Scientist: The target is a Gcp-like domain-containing protein from Oenococcus: MKILSIDTSGSSLNVGLLDSSTGLFFAHEHTKDEARTHSMKILPAIQALMTKAGWSFDQLDRIALTAGPGSFTGLRIGAAVAKMIAGQTFAELVPVSTLEMIALSARLSAADPNTTSYLPMINARNHNVFAAICRPGKPLDDEGHWPFADFLSKAPKNSIFVFEQGTGDDFKAEIQTAGLKFIEQPSEKLIDAKLLAQQGLSAARADADSFAPRYLRKTAAEMAWLKKHPDAGDGDYAKYVSEV

The starting nanobody, numbered sequentially: QVQLQESGGGLVQAGGSLRLSCAASGNTDSILVEGWYRQAPGKERELVASITSGRYTLYADSVKGRFTISRDNAKNTVYLQMNSLKPEDTAVYYCAAIVDSGGRGPVDFDDLFDYWGQGTQVTVSS

The predicted pose of the binder on its target:
Amino acid sequence: MKILSIDTSGSSLNVGLLDSSTGLFFAHEHTKDEARTHSMKILPAIQALMTKAGWSFDQLDRIALTAGPGSFTGLRIGAAVAKMIAGQTFAELVPVSTLEMIALSARLSAADPNTTSYLPMINARNHNVFAAICRPGKPLDDEGHWPFADFLSKAPKNSIFVFEQGTGDDFKAEIQTAGLKFIEQPSEKLIDAKLLAQQGLSAARADADSFAPRYLRKTAAEMAWLKKHPDAGDGDYAKYVSEV
Amino acid sequence: QVQLQESGGGLVQAGGSLRLSCAASGNTDSILVEGWYRQAPGKERELVASITSGRYTLYADSVKGRFTISRDNAKNTVYLQMNSLKPEDTAVYYCAAIVDSGGRGPVDFDDLFDYWGQGTQVTVSS
Repeated sequence: MKILSIDTSGSSLNVGLLDSSTGLFFAHEHTKDEARTHSMKILPAIQALMTKAGWSFDQLDRIALTAGPGSFTGLRIGAAVAKMIAGQTFAELVPVSTLEMIALSARLSAADPNTTSYLPMINARNHNVFAAICRPGKPLDDEGHWPFADFLSKAPKNSIFVFEQGTGDDFKAEIQTAGLKFIEQPSEKLIDAKLLAQQGLSAARADADSFAPRYLRKTAAEMAWLKKHPDAGDGDYAKYVSEV
Repeated sequence: QVQLQESGGGLVQAGGSLRLSCAASGNTDSILVEGWYRQAPGKERELVASITSGRYTLYADSVKGRFTISRDNAKNTVYLQMNSLKPEDTAVYYCAAIVDSGGRGPVDFDDLFDYWGQGTQVTVSS
């Protein structure tokens, strides 16, 4: 099975090609100019990898991509590119939670991966986070948009926060005071492109023409709030909560 | 802010052709991706064709070989040339754009595009 993996949720572009039958893997090589917009880099990066692999787009079986949360612009560009490629091929589109990928990628390097809970986290401004609880061998729990203090109060004993380097400075003292640890990952290691492709082997497929992120994981509190504010966007709940 | 205005819809017989236009105004330099969607009565919107600012074009299987998306950069206008039209192509056609913007959050992939035109009706009679 030939799989293209795409992550545009953070600062770096993480892209890879996996042939699951041979184990062959090619990754986009990160450079110092990687800070430019994903729209300018994503298609050239994919094409360079396809050329290196000797593949054409019609040979792809699946496209695994991060579906959010993360950078709005980056995620929408990644999704539009994935839908465009899937729409001209028969490749299956496989969305994966960004928070799940952050936790799984951190677990690859862990000394004790089977006993530790990871708390993947994305800074959502106004002292809020997108975060979830990833217990060993369990699906994500409590995935949502949280005031940080509220999420921290739910953290399991001996859990480890994981976030992109340079994005969590405002939370470090609170984490340490709570007796918990954190890991910072550089953006190119935050989400492992090979692991994302491997998730594409076992994940449920999505129709490219009707592809939708499964935001059915919104918290009960966020869902209740959205019912009272029918014209609100996803970011409006965070603004409302941070002012209260 | 970007405003999108479609034109060129109408009634046409099966096998005929139409050319839709989408004129963009406002902060058009921020546009990264443009697309054409359609919505038939009682159906969900579907992406028909897309073009990046790098002029990379892609099509849905249902229109591949019959429809062509193109962009006139001088006029900030995207076109959809629709040939060999079928009654199944009857729908309201919308142009849409993804722009470069800030912000973070979960993304609703049913709502990828930031700006939408008002829509133009295309009716294909048998």

Colleague: All structures and binding effects here are computed predictions, not measurements.

Scientist: What does p.Thr57Leu + p.Phe109Lys do?

Colleague: The modelled interface deteriorates sharply, and no reliable pose emerges. Binder Thr57 in CDR2 has no stable contact, but Phe109 in CDR3 nestles against target Ala67, Ala79, Phe211, Ala212 and Pro213. Putting a charge in that nonpolar pocket is the likelier problem.

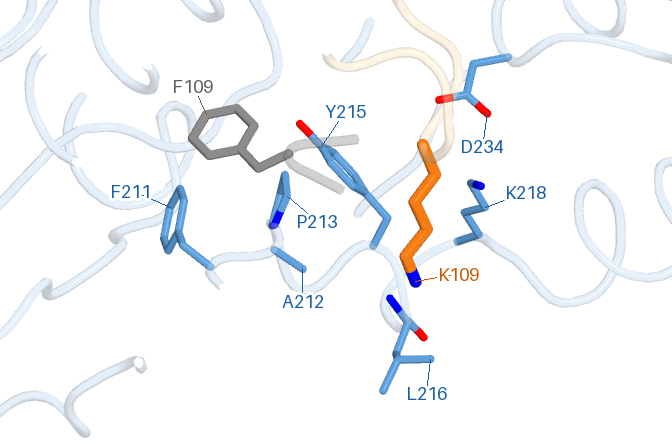
Binder p.Phe109Lys is overlaid on the earlier pose near target Phe211, Ala212 and Pro213, with the old side chain gray, the new orange and target residues blue. The close-ups each come from a single predicted structure, whose polar contacts are dashed; a bond that most other predictions lack is treated as absent in the text.

Scientist: And p.Tyr59Ser + p.Pro106Val?

Colleague: The modelled interface improves, making this the working design. In CDR2, Tyr59 only grazes target Gln88, whereas Ser59 forms a backbone hydrogen bond to it. In CDR3, Val106 keeps proline's contact with target Tyr215 and trades Phe130 for Gly68, Pro69 and Pro213. Binder Val107 and Phe109 gain packing too, so losing the rigid proline may let the loop settle.

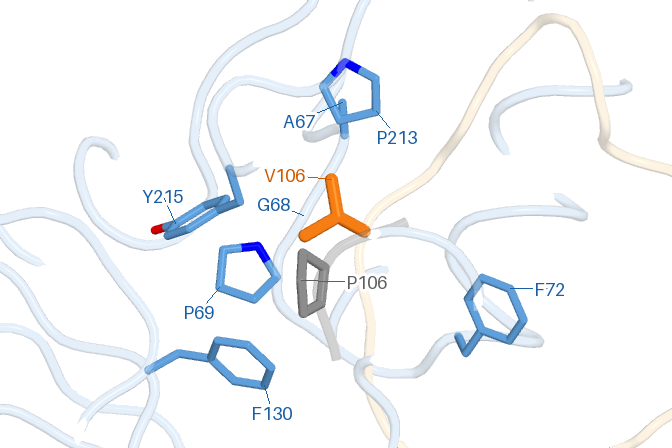
Binder p.Pro106Val is shown with target Gly68, Pro69, Pro213 and Tyr215.

Scientist: What about p.Leu32Met + p.Leu112Asp?

Colleague: A severe deterioration leaves the modelled interface without a dependable pose. Leu32 in CDR1 rests on target Ile77, and Leu112 in CDR3 on target Arg76, Ala79 and Ala80. Methionine stays hydrophobic, so I suspect the aspartate, a charge against a largely nonpolar helix face.

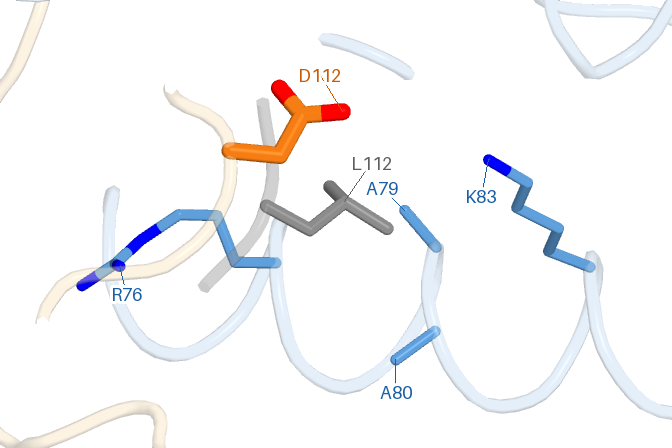
Binder p.Leu112Asp is overlaid on the earlier pose beside target Arg76, Ala79 and Ala80.

Scientist: How does p.Asp100Tyr + p.Val107Phe fare?

Colleague: The modelled interface holds level, so the working design stays. In CDR3, position 100 swaps target Thr73 for Arg36. Phe107 keeps valine's packing on target Ala67, Leu75, Arg76 and Ala79 and adds Phe72, but loses the backbone hydrogen bond to Ala67. Gains and losses may cancel.

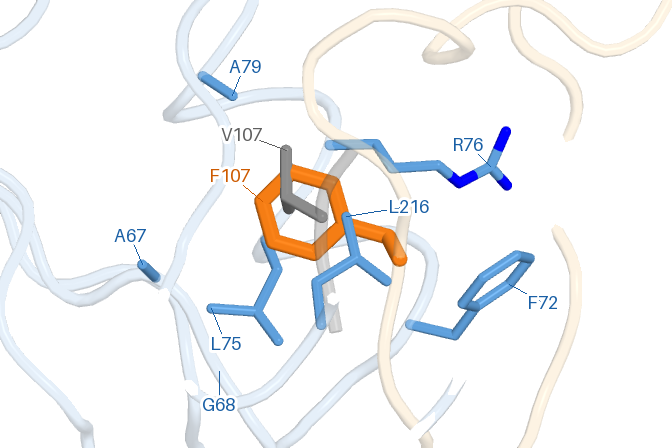
Binder p.Val107Phe is shown among target Ala67, Phe72, Leu75 and Arg76.

Scientist: And p.Ser50Ala + p.Gly103Arg?

Colleague: Little changes in the modelled interface, and neither change is kept. Ser50 in CDR2 brushes target Met84, while alanine makes no lasting contact. Arg103 in CDR3 adds packing on target Phe72 and retains glycine's backbone hydrogen bond to it, which needs no side chain.

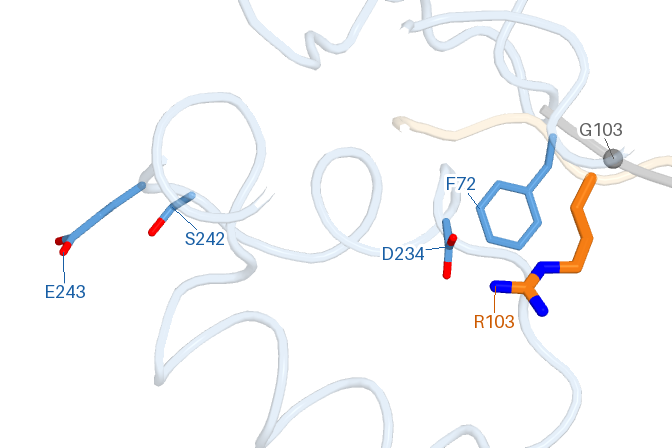
Binder p.Gly103Arg is shown near target Phe72 and Glu243.

Scientist: What follows from p.Leu32Ile + p.Val106Pro?

Colleague: The modelled interface deteriorates greatly. Ile32 keeps target Ile77 and adds Thr73. Proline, however, gives up target Gly68, Pro69 and Pro213 while gaining Lys218, and binder Val107 loses target Ala67 and Ala79. That fits valine seating the loop better, though Ile32 may share the blame.

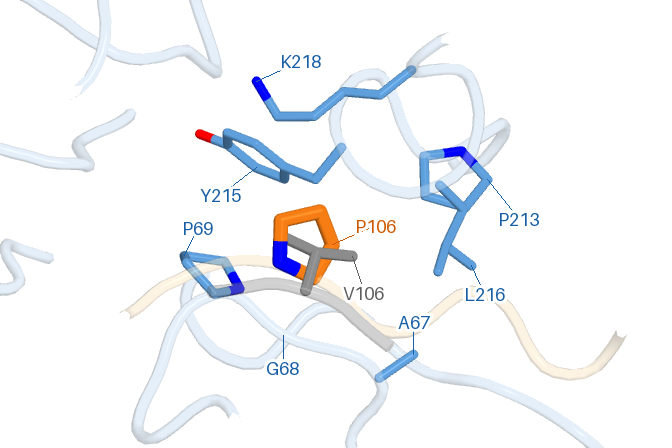
Binder p.Val106Pro is shown with target Gly68, Pro69, Tyr215 and Lys218.

Scientist: What of p.Asp29His + p.Ile31Asp?

Colleague: Again the modelled interface deteriorates drastically, with no trustworthy pose. Neither original CDR1 residue touches the target steadily, so contacts don't explain it. Ile31 might support the loop's shape.

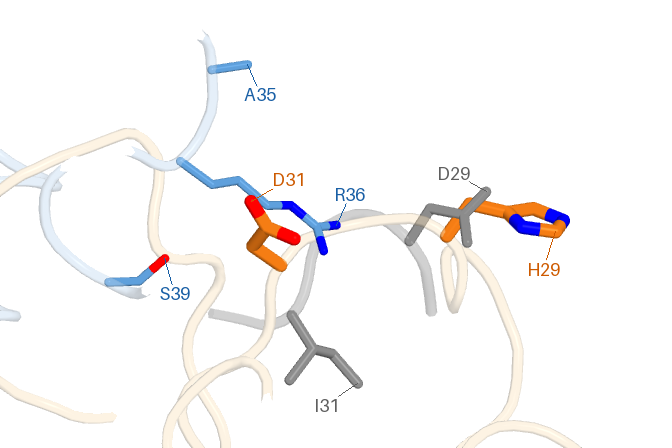
Binder p.Asp29His + p.Ile31Asp is overlaid on the earlier pose near target Ala35, Arg36 and Ser39.

Scientist: And p.Thr52Leu alone?

Colleague: It improves the modelled interface and joins the working design. Thr52 in CDR2 hydrogen-bonds to the backbone of target Ser39; leucine instead packs against Ser39 and Leu43. Binder Ser53 and Tyr56 also engage target Met40. Nonpolar coverage of this helix apparently outweighs the lost bond.

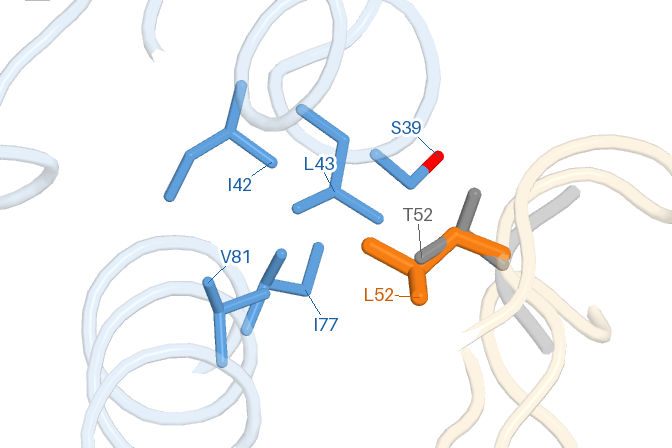
Binder p.Thr52Leu is shown beside target Ser39 and Leu43.

Scientist: What happens with p.Leu58Tyr + p.Ser101Glu?

Colleague: The modelled interface deteriorates substantially. Leu58 in CDR2 lies against target Leu43, Val81 and Met84; tyrosine keeps only Met84 and reaches Gln88. In CDR3, Glu101 retains the backbone hydrogen bond to target Thr73 but loses serine's side-chain bond. Either replacement may be too long.

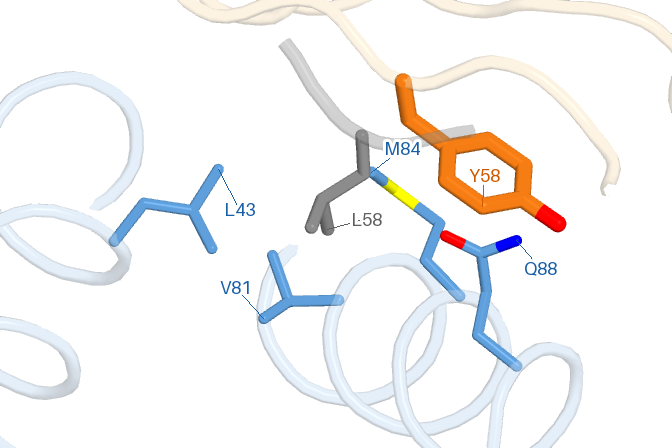
Binder p.Leu58Tyr is shown with target Leu43, Val81, Met84 and Gln88.

Scientist: And p.Thr57Glu + p.Gly105Ile?

Colleague: The modelled interface comes out about even, so neither is adopted. Position 57 skims target Leu43 either way. Ile105 in CDR3 replaces glycine's backbone hydrogen bond to target Gly70 with packing on Gly70 and Phe130. The pose shifts and binder Gly103 loses its bond to target Phe72, possibly offsetting that packing.

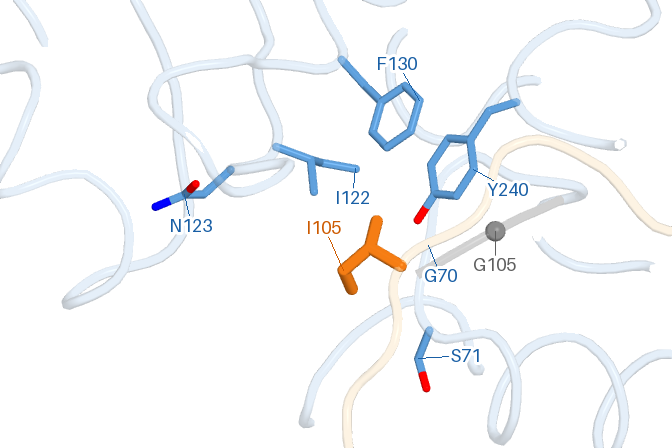
Binder p.Gly105Ile is shown near target Gly70 and Phe130, with the old binder overlaid on the new pose.

Scientist: What does p.Ser59Tyr do?

Colleague: It leaves the modelled interface essentially unchanged, and serine stays. Both residues bond to target Gln88 through their backbone. This suggests that Val106 drove the earlier paired gain.

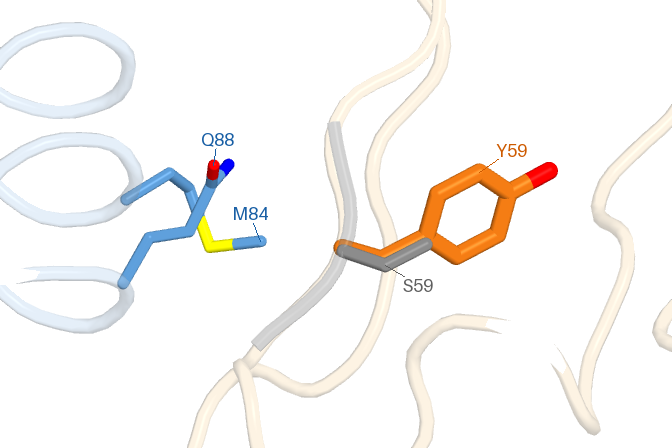
Binder p.Ser59Tyr is shown beside target Met84 and Gln88.

Scientist: How about p.Gly103Leu + p.Leu112Val?

Colleague: This mutant's modelled interface deteriorates. Leu103 keeps the backbone bond to target Phe72 and adds packing there and on Glu243. Val112 touches the same target residues as leucine, so the contacts offer no clear cause. The shorter side chain may fit less snugly.

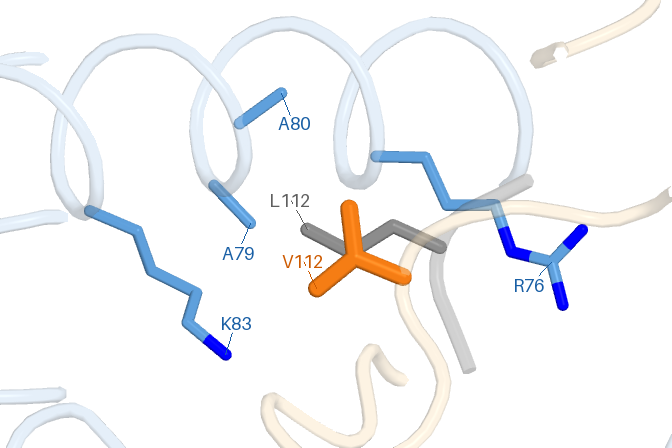
Binder p.Leu112Val is shown against target Arg76, Ala79 and Ala80.

Scientist: And p.Asp110Asn + p.Leu112Arg?

Colleague: There is a large deterioration in the modelled interface. Asn110 in CDR3 removes a like-charge pairing with target Asp209 but makes only glancing contacts. Arg112 loses leucine's hold on target Arg76, Ala79 and Ala80 and brings positive charge near Lys83, which probably costs more.

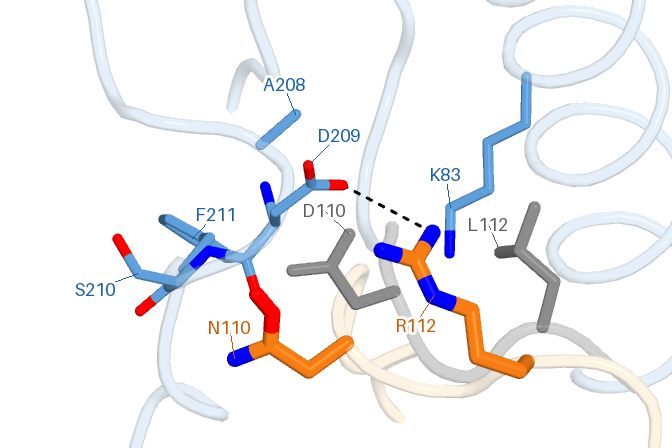
Binder p.Asp110Asn + p.Leu112Arg is shown near target Lys83 and Asp209, with the old binder overlaid on the new pose.

Scientist: What about p.Leu52Thr + p.Arg104Tyr?

Colleague: The modelled interface deteriorates. Threonine regains its bond to target Ser39 and still touches Leu43, but binder Ser53 and Tyr56 release target Met40. In CDR3, Tyr104 loses arginine's hydrogen bond to target Asn123 while adding Ser71, Ile122 and Phe130. Undoing the helpful leucine could suffice to explain this.

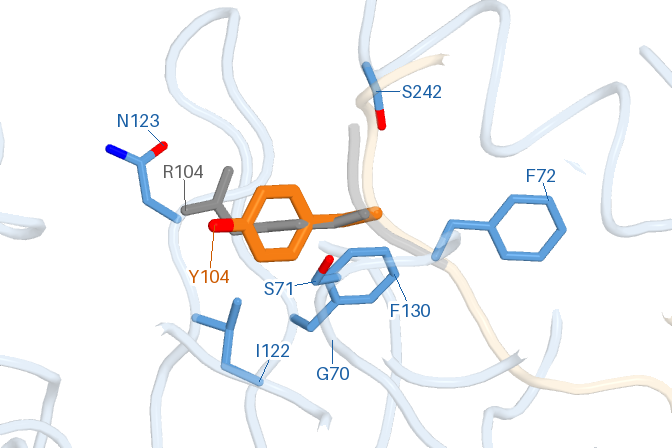
Binder p.Arg104Tyr is shown with target Gly70, Ser71, Ile122 and Phe130.

Scientist: And p.Ser50Met + p.Ser101Asp?

Colleague: The modelled interface improves, and both enter the working design. Where Ser50 hardly reaches target Met84, methionine packs against Ala80, Val81 and Met84. Asp101 preserves both of serine's hydrogen bonds to target Thr73. The added hydrophobic packing is the more evident explanation, but neither change is isolated.

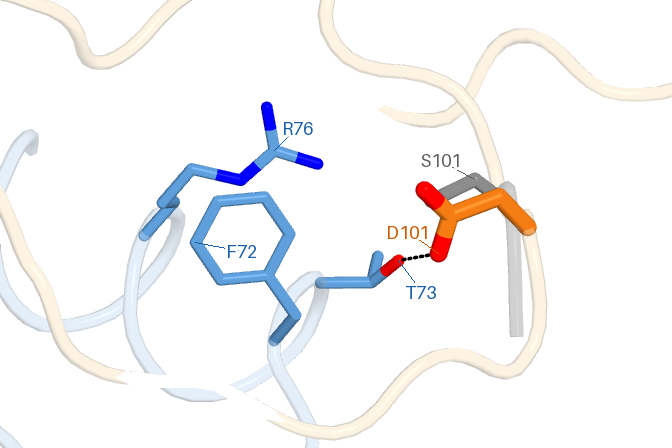
Binder p.Ser101Asp is shown with target Phe72, Thr73 and Arg76.

Scientist: Which design is best overall?

Colleague: That one, carrying p.Ser50Met + p.Thr52Leu + p.Tyr59Ser + p.Ser101Asp + p.Pro106Val. Its modelled interface is confidently predicted and greatly improved over the start: QVQLQESGGGLVQAGGSLRLSCAASGNTDSILVEGWYRQAPGKERELVAMILSGRYTLSADSVKGRFTISRDNAKNTVYLQMNSLKPEDTAVYYCAAIVDDGGRGVVDFDDLFDYWGQGTQVTVSS

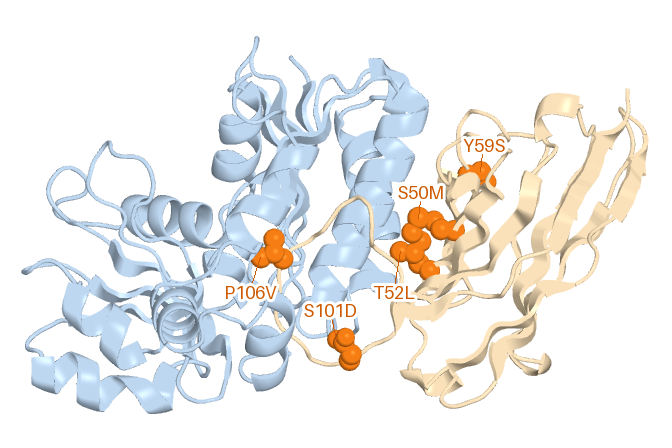
The final complex shows the target in pale blue, the binder in pale orange and side chains differing from the start as orange spheres.

Scientist: So what does this target want?

Colleague: The predictions favor hydrophobic side chains at binder positions 50, 52 and 58, covering target Leu43, Ala80, Val81 and Met84. In CDR3 they favor Val106 against target Gly68 and Pro69, valine or phenylalanine at 107, Phe109 in its nonpolar pocket, and Leu112 on target Ala79 and Ala80. A short hydrogen-bonding residue at 101 suits target Thr73, while binder Asp114 keeps its salt bridge with target Arg76.

Judging from paired changes, they disfavor charge at binder 109 or 112, proline at 106, longer side chains at 58 and 101 together, and disturbing CDR1 at 29 and 31.